# Mutating a minibinder against a beta/gamma crystallin domain

The target was a beta/gamma crystallin 'Greek key' domain-containing protein from Cyprinidae: MTQGSSHEVKLFERMEYGGQMMALVEDHPNVMDMSQTNQIFSCKVIGGNWLFFIQSNYKGRMYLIRPGEYTRFTEWGGLSARVVSIKRIINN

The starting design was a 66-residue minibinder: LPGRDWHLEVKLYEFDKNGKEVDTLTVDARAAGSPEEDIKLAIEAAEQVKPGYTFKVKSATLKELQ

Computed backbone of the complex, before any changes:
């Protein structure tokens, strides 16, 4: 375990990094525990690889998100902005 | 050739702890240039989602973002 987080992702409620931002550093089986939305329109993956899921508890279609900037959900292959659970891909 | 506007749709055969094929899984990723690396990461991701299961590539399809 490192002193800082090796995994960090910033999630935005609007495209092109607009609106409110939520930063995550750990797995979330239901993102609505942290916010009142399951609509993620853009994101910035600061560190680590992540999975976005369209259902809670890491179920449904999954999207592999590498470090980088994603101006809208179609850039990670999403059919909509729906993201309900988010999991880290741990290097080990 | 396509750049960051493309994604790779990776479909994986899923095998249980006894080696029996029990399902398929789909992992989508932005195309990063090397399909081999994208597929490897998709398999690693699937193994972390379903520990104890194994996965092998069924297909990997390059798709345009639209």
């Amino acid at each position: 375990m490192t002193q800082g987080s090796s995994h960090e992702v910033k999630l935005f409620e609007r495209m092109e990094y607009g609106g409110q931002m939520m930063a995550l550093v750990e797995d979330h089986p239901n993102v609505m525990d942290m916010s009142q939305t399951n609509q993620i329109f853009s994101c910035k993956v600061i560190g680590g690889n992540w999975l976005f899921f369209i259902q809670s508890n890491y179920k449904g279609r999954m999207y592999l998100i590498r470090p980088g900037e994603y101006t809208r959900f179609t850039e990670w292959g999403g059919l909509s902005a729906r993201v309900v659970s988010i999991k880290r891909i741990i290097n080990n | 050739l396509p750049g960051r506007d493309w994604h790779l749709e990776v479909k994986l055969y899923e095998f249980d702890k006894n080696g029996k094929e029990v399902d398929t899984l789909t992992v989508d990723a932005r195309a990063a240039g090397s399909p081999e690396e994208d597929i490897k990461l998709a398999i690693e991701a699937a193994e972390q989602v379903k520990p104890g299961y194994t996965f092998k590539v069924k297909s990997a399809t390059l798709k345009e973002l639209q």

The binder's second strand ran alongside a target strand, with backbone hydrogen bonds to target Met62 and Leu64. Its helix covered a hydrophobic patch including target Leu51, Phe53 and Ile89, while target Arg61, Arg66 and Glu75 provided salt bridges.

All structures and outcomes were computed rather than measured, with changes in binding reflecting how a structure prediction rated each interface. Each variant was compared with its parent, the best design up to that point.

## Variant 1: E9R, D28F, R30K

On the binder's strands, Glu9 and Asp28 formed salt bridges with target Arg61, and Arg30 formed one with target Glu75. The variant came out level in the prediction and was not kept.

Those bridges disappeared, but Phe28 retained the backbone pairing and lay against target Arg61 and Tyr63, while binder Asp5 paired with target Arg72. The original bridges were apparently replaceable.

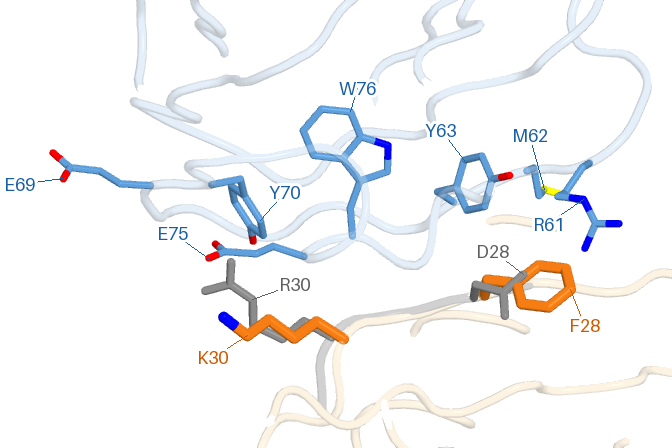
D28F and R30K near target Arg61, Tyr63 and Glu75, with old side chains in gray, new ones in orange and target residues in blue. Throughout, dashed lines are the polar contacts of just the one model drawn; a bond that most other predictions lack is treated as absent in the text.

## Variant 2: V27Y, D38E, Q48Y

Binder Val27, on the second strand, touched target Met62 and Leu64. On the helix, Asp38 paired with target Arg66, and Gln48 met target Ile89 and Ile90. The modelled interface deteriorated sharply, and the parent stayed.

Tyr48 reached target Lys87 and Arg88, the pose shifted, and binder Asp28 lost its backbone bond to target Leu64. Added bulk may have disturbed the strand pairing, though no single mutation could be blamed.

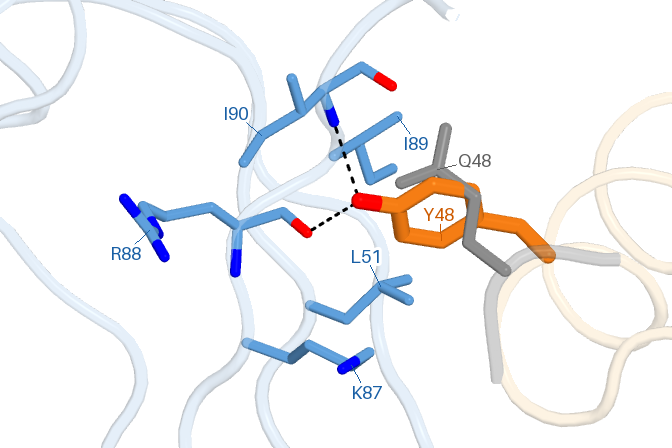
Q48Y beside target Lys87, Arg88, Ile89 and Ile90.

## Variant 3: Q48R

Binder Gln48 rested against target Ile89 and Ile90 and hydrogen-bonded to the latter's backbone. Arginine came out behind in the prediction and was dropped.

Arg48 kept the hydrogen bond but lost the packing, and binder Ala45 parted from target Ile89. Glutamine probably fitted this hydrophobic edge better than a longer, charged side chain.

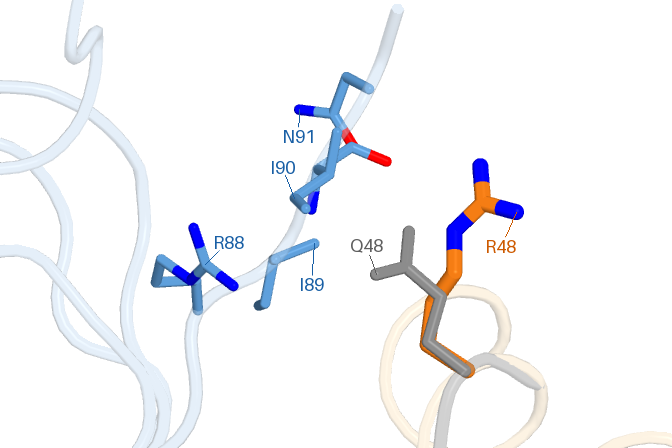
Q48R with target Arg88, Ile89, Ile90 and Asn91.

## Variant 4: R4L, E9W, R30K

Arg4, in a binder loop, grazed target Glu75, while Glu9 and Arg30 bridged to target Arg61 and Glu75, respectively. The prediction hardly moved, leaving the parent in place.

Leu4 had no lasting contact, Trp9 leaned on target Arg61, and Lys30 only skimmed the surface. Again, these salt bridges seemed dispensable.

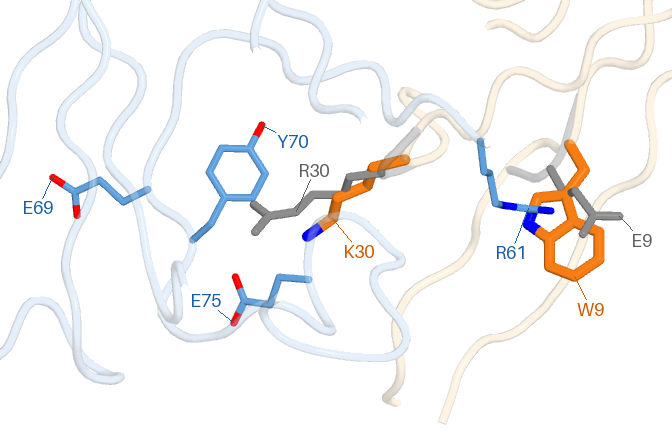
R30K and E9W among target Arg61, Tyr70 and Glu75.

## Variant 5: E37I

Glu37, on the binder's helix, made only glancing contact with target Arg66. The modelled interface was essentially unchanged, and the mutation was set aside.

Ile37 found no consistent partner, suggesting a position outside the working interface.

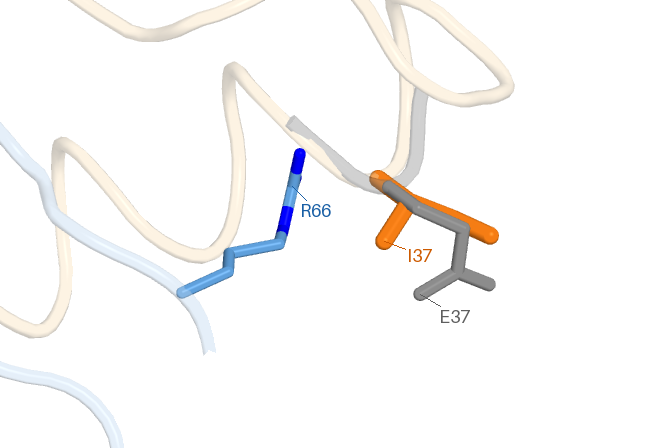
E37I and target Arg66.

## Variant 6: A29I

On the binder's second strand, Ala29 scarcely reached target Leu64. With isoleucine the modelled interface improved, and this variant became the parent.

Ile29 settled against target Leu64 and Arg66, and binder Arg30 gained a backbone hydrogen bond to that arginine. Beta-branched residues suit strands, and this one probably also filled space that alanine had left empty.

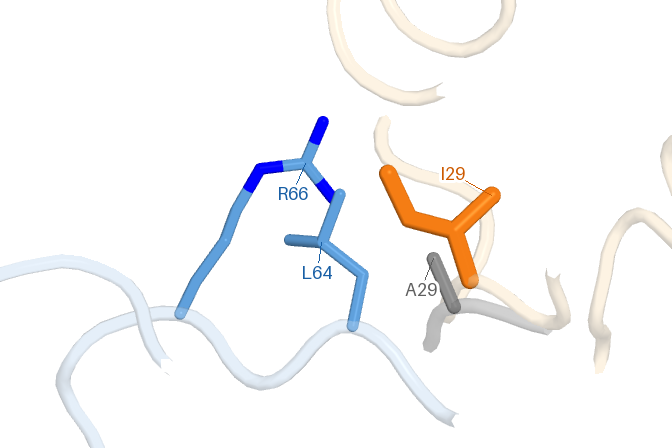
A29I next to target Leu64 and Arg66.

## Variant 7: L65E

Leu65, in the binder's terminal loop, lay against target Gly77. Glutamate made no appreciable difference to the prediction and was not adopted.

Glu65 formed a salt bridge with target Arg72 and a hydrogen bond with target Thr74, but sat near target Glu75. Repulsion between the acids may have offset the gains.

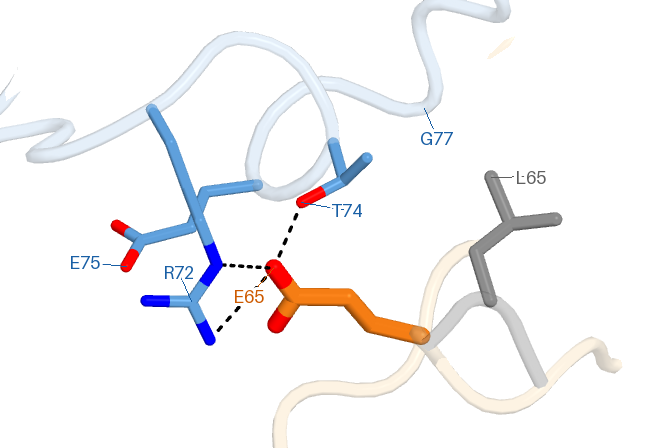
L65E with target Arg72, Thr74, Glu75 and Gly77.

## Variant 8: D28M, L41S, A45N

Binder Asp28 paired with the target strand. On the helix, Leu41 touched target Leu64, and Ala45 touched target Leu51 and Ile89. This combination fell far behind in the prediction and was discarded.

Met28 preserved the backbone bonds, but Ser41 hardly reached target Leu64, and Asn45 placed an amide against hydrophobic side chains. A more polar helix face was a plausible cause, although no mutation was tested alone.

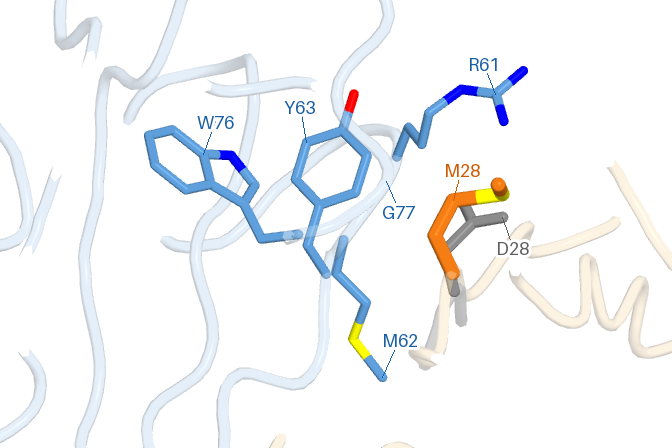
D28M near target Arg61, Met62, Tyr63 and Gly77.

## Variant 9: A42P

Ala42, within the binder's helix, lightly brushed target Leu64. The modelled interface deteriorated severely, so the parent was retained.

The prediction could not place this binder reliably, leaving no contacts to interpret. Proline lacks a backbone amide hydrogen and may have strained the helix.

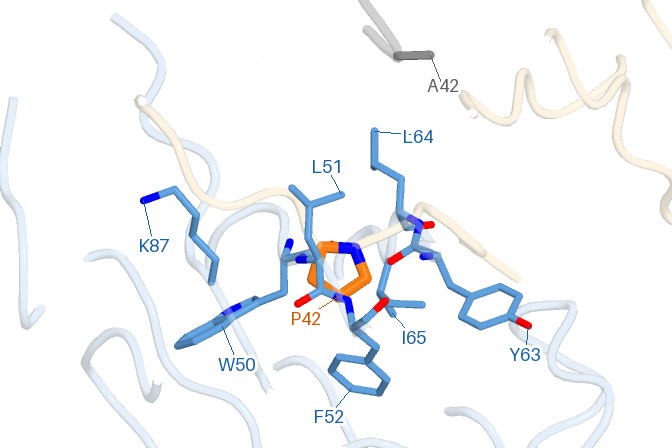
A42P laid onto the parent's pose, near target Leu51, Tyr63 and Leu64.

## Variant 10: R30W, D38E, Q48F

Binder Arg30 and Asp38 both engaged target Arg66, and binder Gln48 bonded to the backbone of target Ile90. The variant trailed far behind in the prediction and went no further.

Trp30 gained packing around target Tyr70 and Trp76, and Glu38 kept the salt bridge. Phe48, however, lost the hydrogen bond, and binder Leu41 and Ala45 lost hydrophobic contacts. A less well seated helix may have outweighed the new packing.

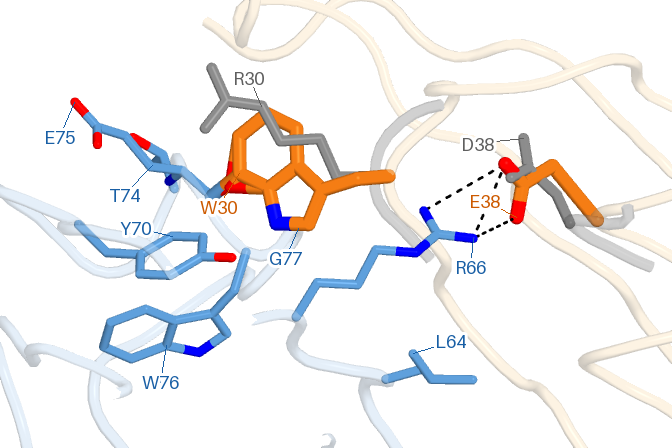
R30W and D38E among target Arg66, Tyr70, Glu75 and Trp76.

## Variant 11: V27W, R30K, A32Y

Binder Val27 sat against target Met62 and Leu64, while Arg30 had a backbone bond to target Arg66, which loop residue Ala32 just reached. A large deterioration of the modelled interface followed, and the parent stood.

Trp27 extended to target Leu51 and Tyr32 lay on target Arg66, but binder Asp28 lost its backbone bond to target Met62. As with Tyr27, a large ring may have wedged the strands apart.

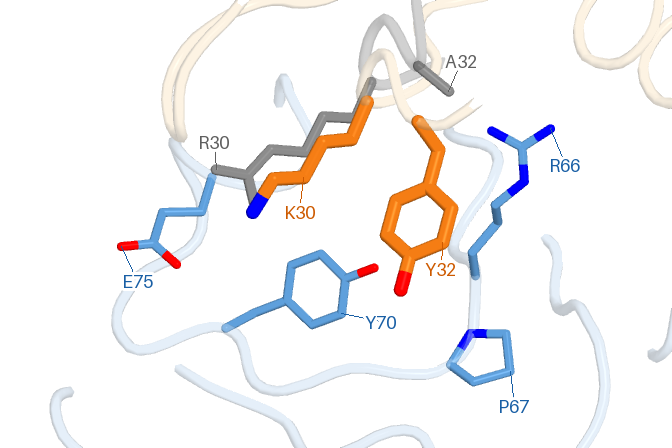
R30K and A32Y beside target Arg66, Pro67 and Tyr70.

## Variant 12: H7Y, L41I, Q48H

His7, on the binder's first strand, contacted target Thr74, Trp76 and Gly77. Binder Leu41 met target Leu64, and Gln48 met target Ile89 and Ile90. The prediction put this variant far behind, and it was rejected.

Tyr7 held only target Gly77, Ile41 still touched target Leu64, and His48 turned toward target Lys87 and Arg88. Given the Q48R result, losing glutamine probably contributed.

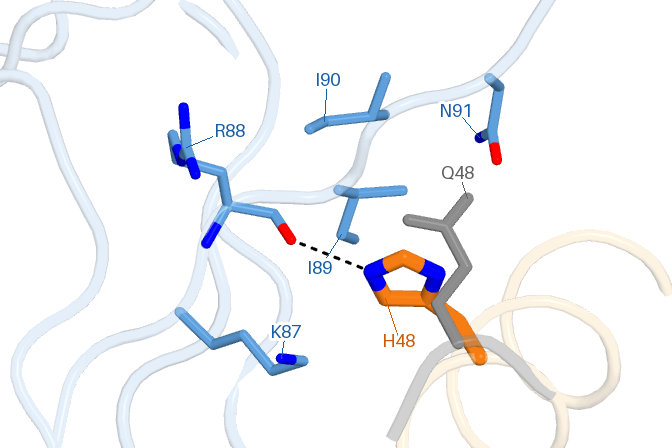
Q48H with target Lys87, Arg88, Ile89 and Ile90.

## Variant 13: H7V

Binder His7 hydrogen-bonded to the backbone of target Thr74 and touched target Trp76 and Gly77. Valine left the modelled interface about the same and was not carried forward.

Only the contact with target Gly77 survived, so histidine's other interactions apparently added little.

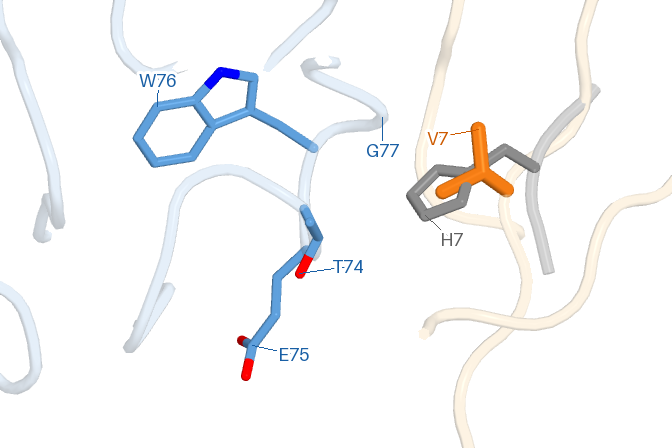
H7V near target Thr74, Trp76 and Gly77.

## Variant 14: D28V

Besides its backbone pairing, binder Asp28 bridged to target Arg61 and touched target Tyr63. Valine came out ahead in the prediction, joining A29I in a new parent.

Val28 gave up the salt bridge, kept the backbone bonds and nestled against target Tyr63 and Gly77, while binder Thr26 met target Arg61. Strand preference and nonpolar packing were probably worth more here than charge.

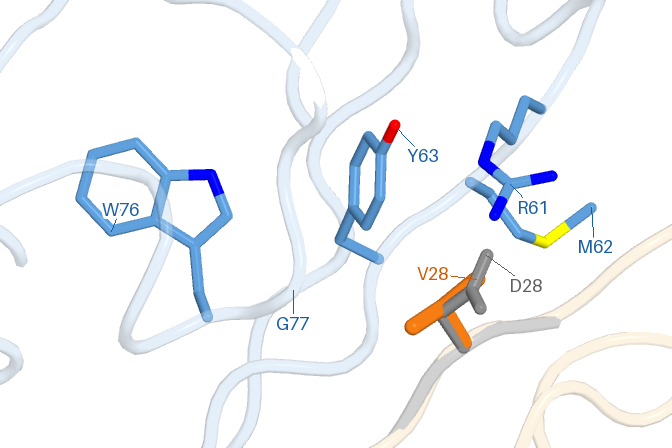
D28V alongside target Arg61, Met62, Tyr63 and Gly77.

## Variant 15: D5I, A46V, L65E

In the binder's loops, Asp5 grazed target Glu75, and Leu65 now touched target Thr74, Gly77 and Leu79. Helix residue Ala46 had no stable contact. The modelled interface improved, and all three mutations passed into the parent.

Ile5 lay against target Glu75, Val46 reached target Met62, and Glu65 bridged to target Arg72. Binder Ala45 and Val49 also gained contacts. Since L65E alone had been neutral, the benefit probably came from one or both hydrophobic mutations.

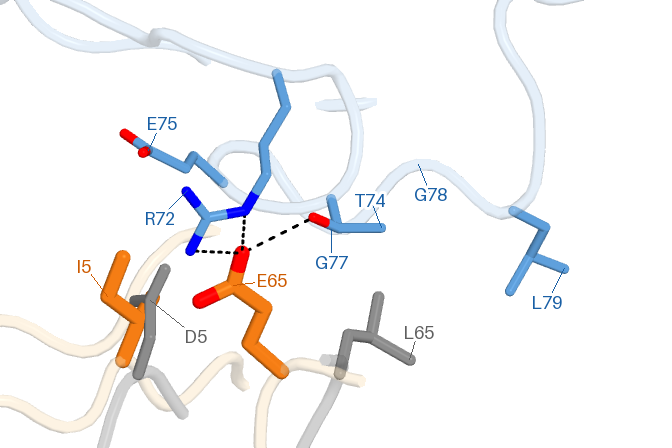
L65E and D5I with target Arg72, Thr74, Glu75 and Leu79.

## Variant 16: R30P, A42P, E65F

Binder Arg30 had its backbone bond to target Arg66, Ala42 brushed target Leu64, and Glu65 bonded to target Arg72 and Thr74. The variant finished behind in the prediction and was abandoned.

Pro30 kept the backbone bond and Pro42 pressed on target Leu64, but Phe65 lost the polar interactions, and binder Ala45 and Val49 shed contacts. Proline may again have disturbed the helix, although this time a pose was retained.

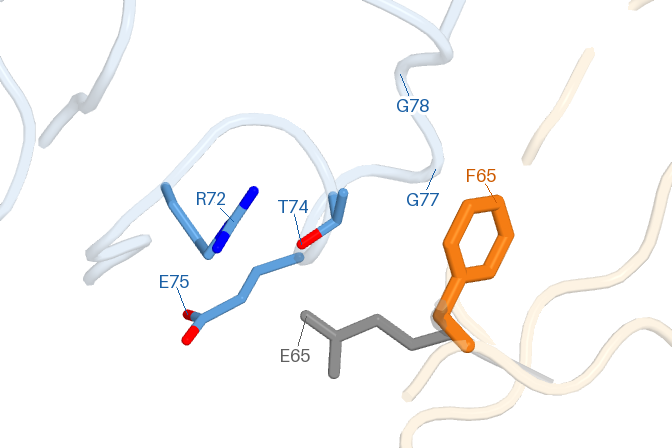
E65F near target Arg72, Thr74 and Gly77.

## Variant 17: E65A

Binder Glu65 engaged target Arg72 and Thr74 while lying close to target Glu75. Alanine came out even with the parent in the prediction, so glutamate stayed.

Ala65 made only faint contact with target Thr74. Glutamate's interactions therefore seemed to bring little net benefit.

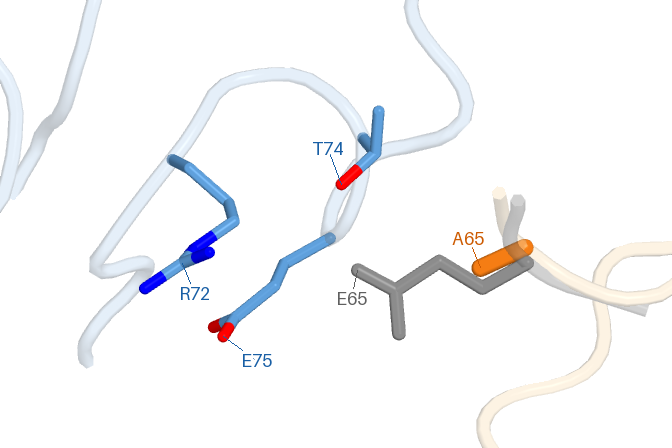
E65A beside target Arg72, Thr74 and Glu75.

## Variant 18: R30Q

On the second strand, binder Arg30 held target Arg66 through a backbone hydrogen bond. The modelled interface held steady, and the parent was unchanged.

Gln30 preserved that bond and added one to the backbone of target Glu75. The contacts did not explain why the addition brought no gain.

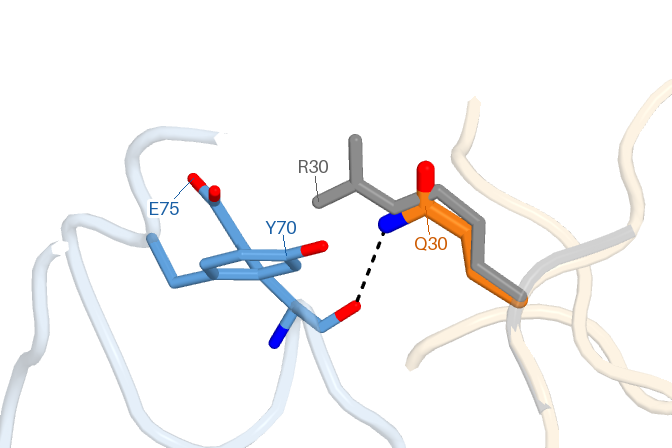
R30Q with target Tyr70 and Glu75.

## Variant 19: H7F, A32D, A42V

Binder His7 now hydrogen-bonded to the backbone of target Glu75 and Gly77, while Ala32 and Ala42 lightly touched target Arg66 and Leu64, respectively. Neither variant nor parent pulled ahead in the prediction, and the parent remained.

Phe7 kept the packing without the hydrogen bonds, Asp32 formed a salt bridge with target Arg66, and Val42 still made only marginal contact. The effects may have been small or may have cancelled.

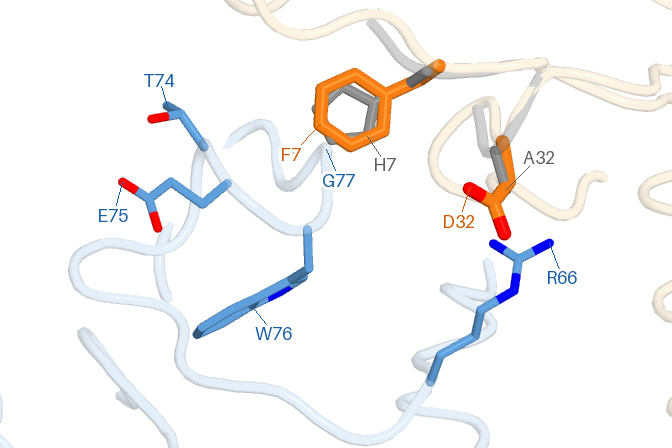
H7F and A32D among target Arg66, Glu75, Trp76 and Gly77.

## The final design: D5I, D28V, A29I, A46V, L65E

Variant 15 was the best overall, with a confidently modelled interface that came out far ahead of the starting design in the prediction.

Its sequence was: LPGRIWHLEVKLYEFDKNGKEVDTLTVVIRAAGSPEEDIKLAIEAVEQVKPGYTFKVKSATLKEEQ

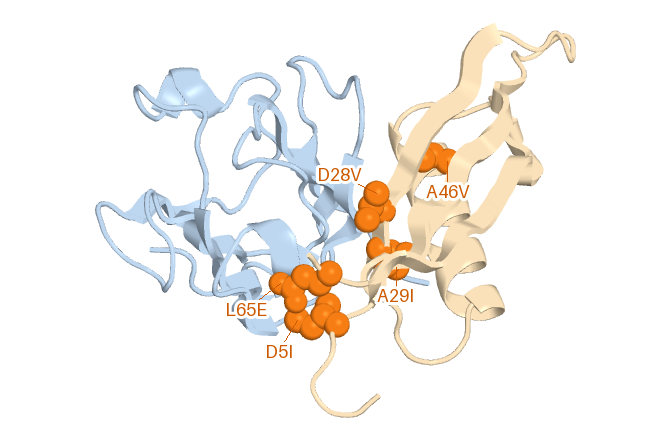
The whole final complex, with the target in pale blue, the binder in pale orange and side chains that differ from the start as orange spheres.

## What this target wants from a binder

The predictions favored a binder strand paired through its backbone with target Met62 and Leu64 and carrying beta-branched hydrophobic side chains. The clearest evidence was for Val28 against target Tyr63 and Ile29 against target Leu64 and Arg66. Binder position 27 was best left as valine, since both combinations with a large ring there lost part of the pairing.

On the helix, they favored a compact, nonpolar face, with binder Leu41, Ala45, Val46 and Val49 toward the patch of target Leu51, Phe53, Met62, Leu64 and Ile89, although these positions were never mutated singly. Binder Gln48 combined packing with a hydrogen bond to the backbone of target Ile90, and every variant that replaced it fell behind. Binder Asp38 kept its bridge to target Arg66, but its own contribution was not isolated.

Binder positions 7, 9, 30, 37 and 65 tolerated substitution, and extra salt bridges around the rim brought no clear predicted benefit. The changes to avoid were proline within the helix, replacement of Gln48 and, less certainly, polar residues on the helix's contact face or bulky aromatics at position 27.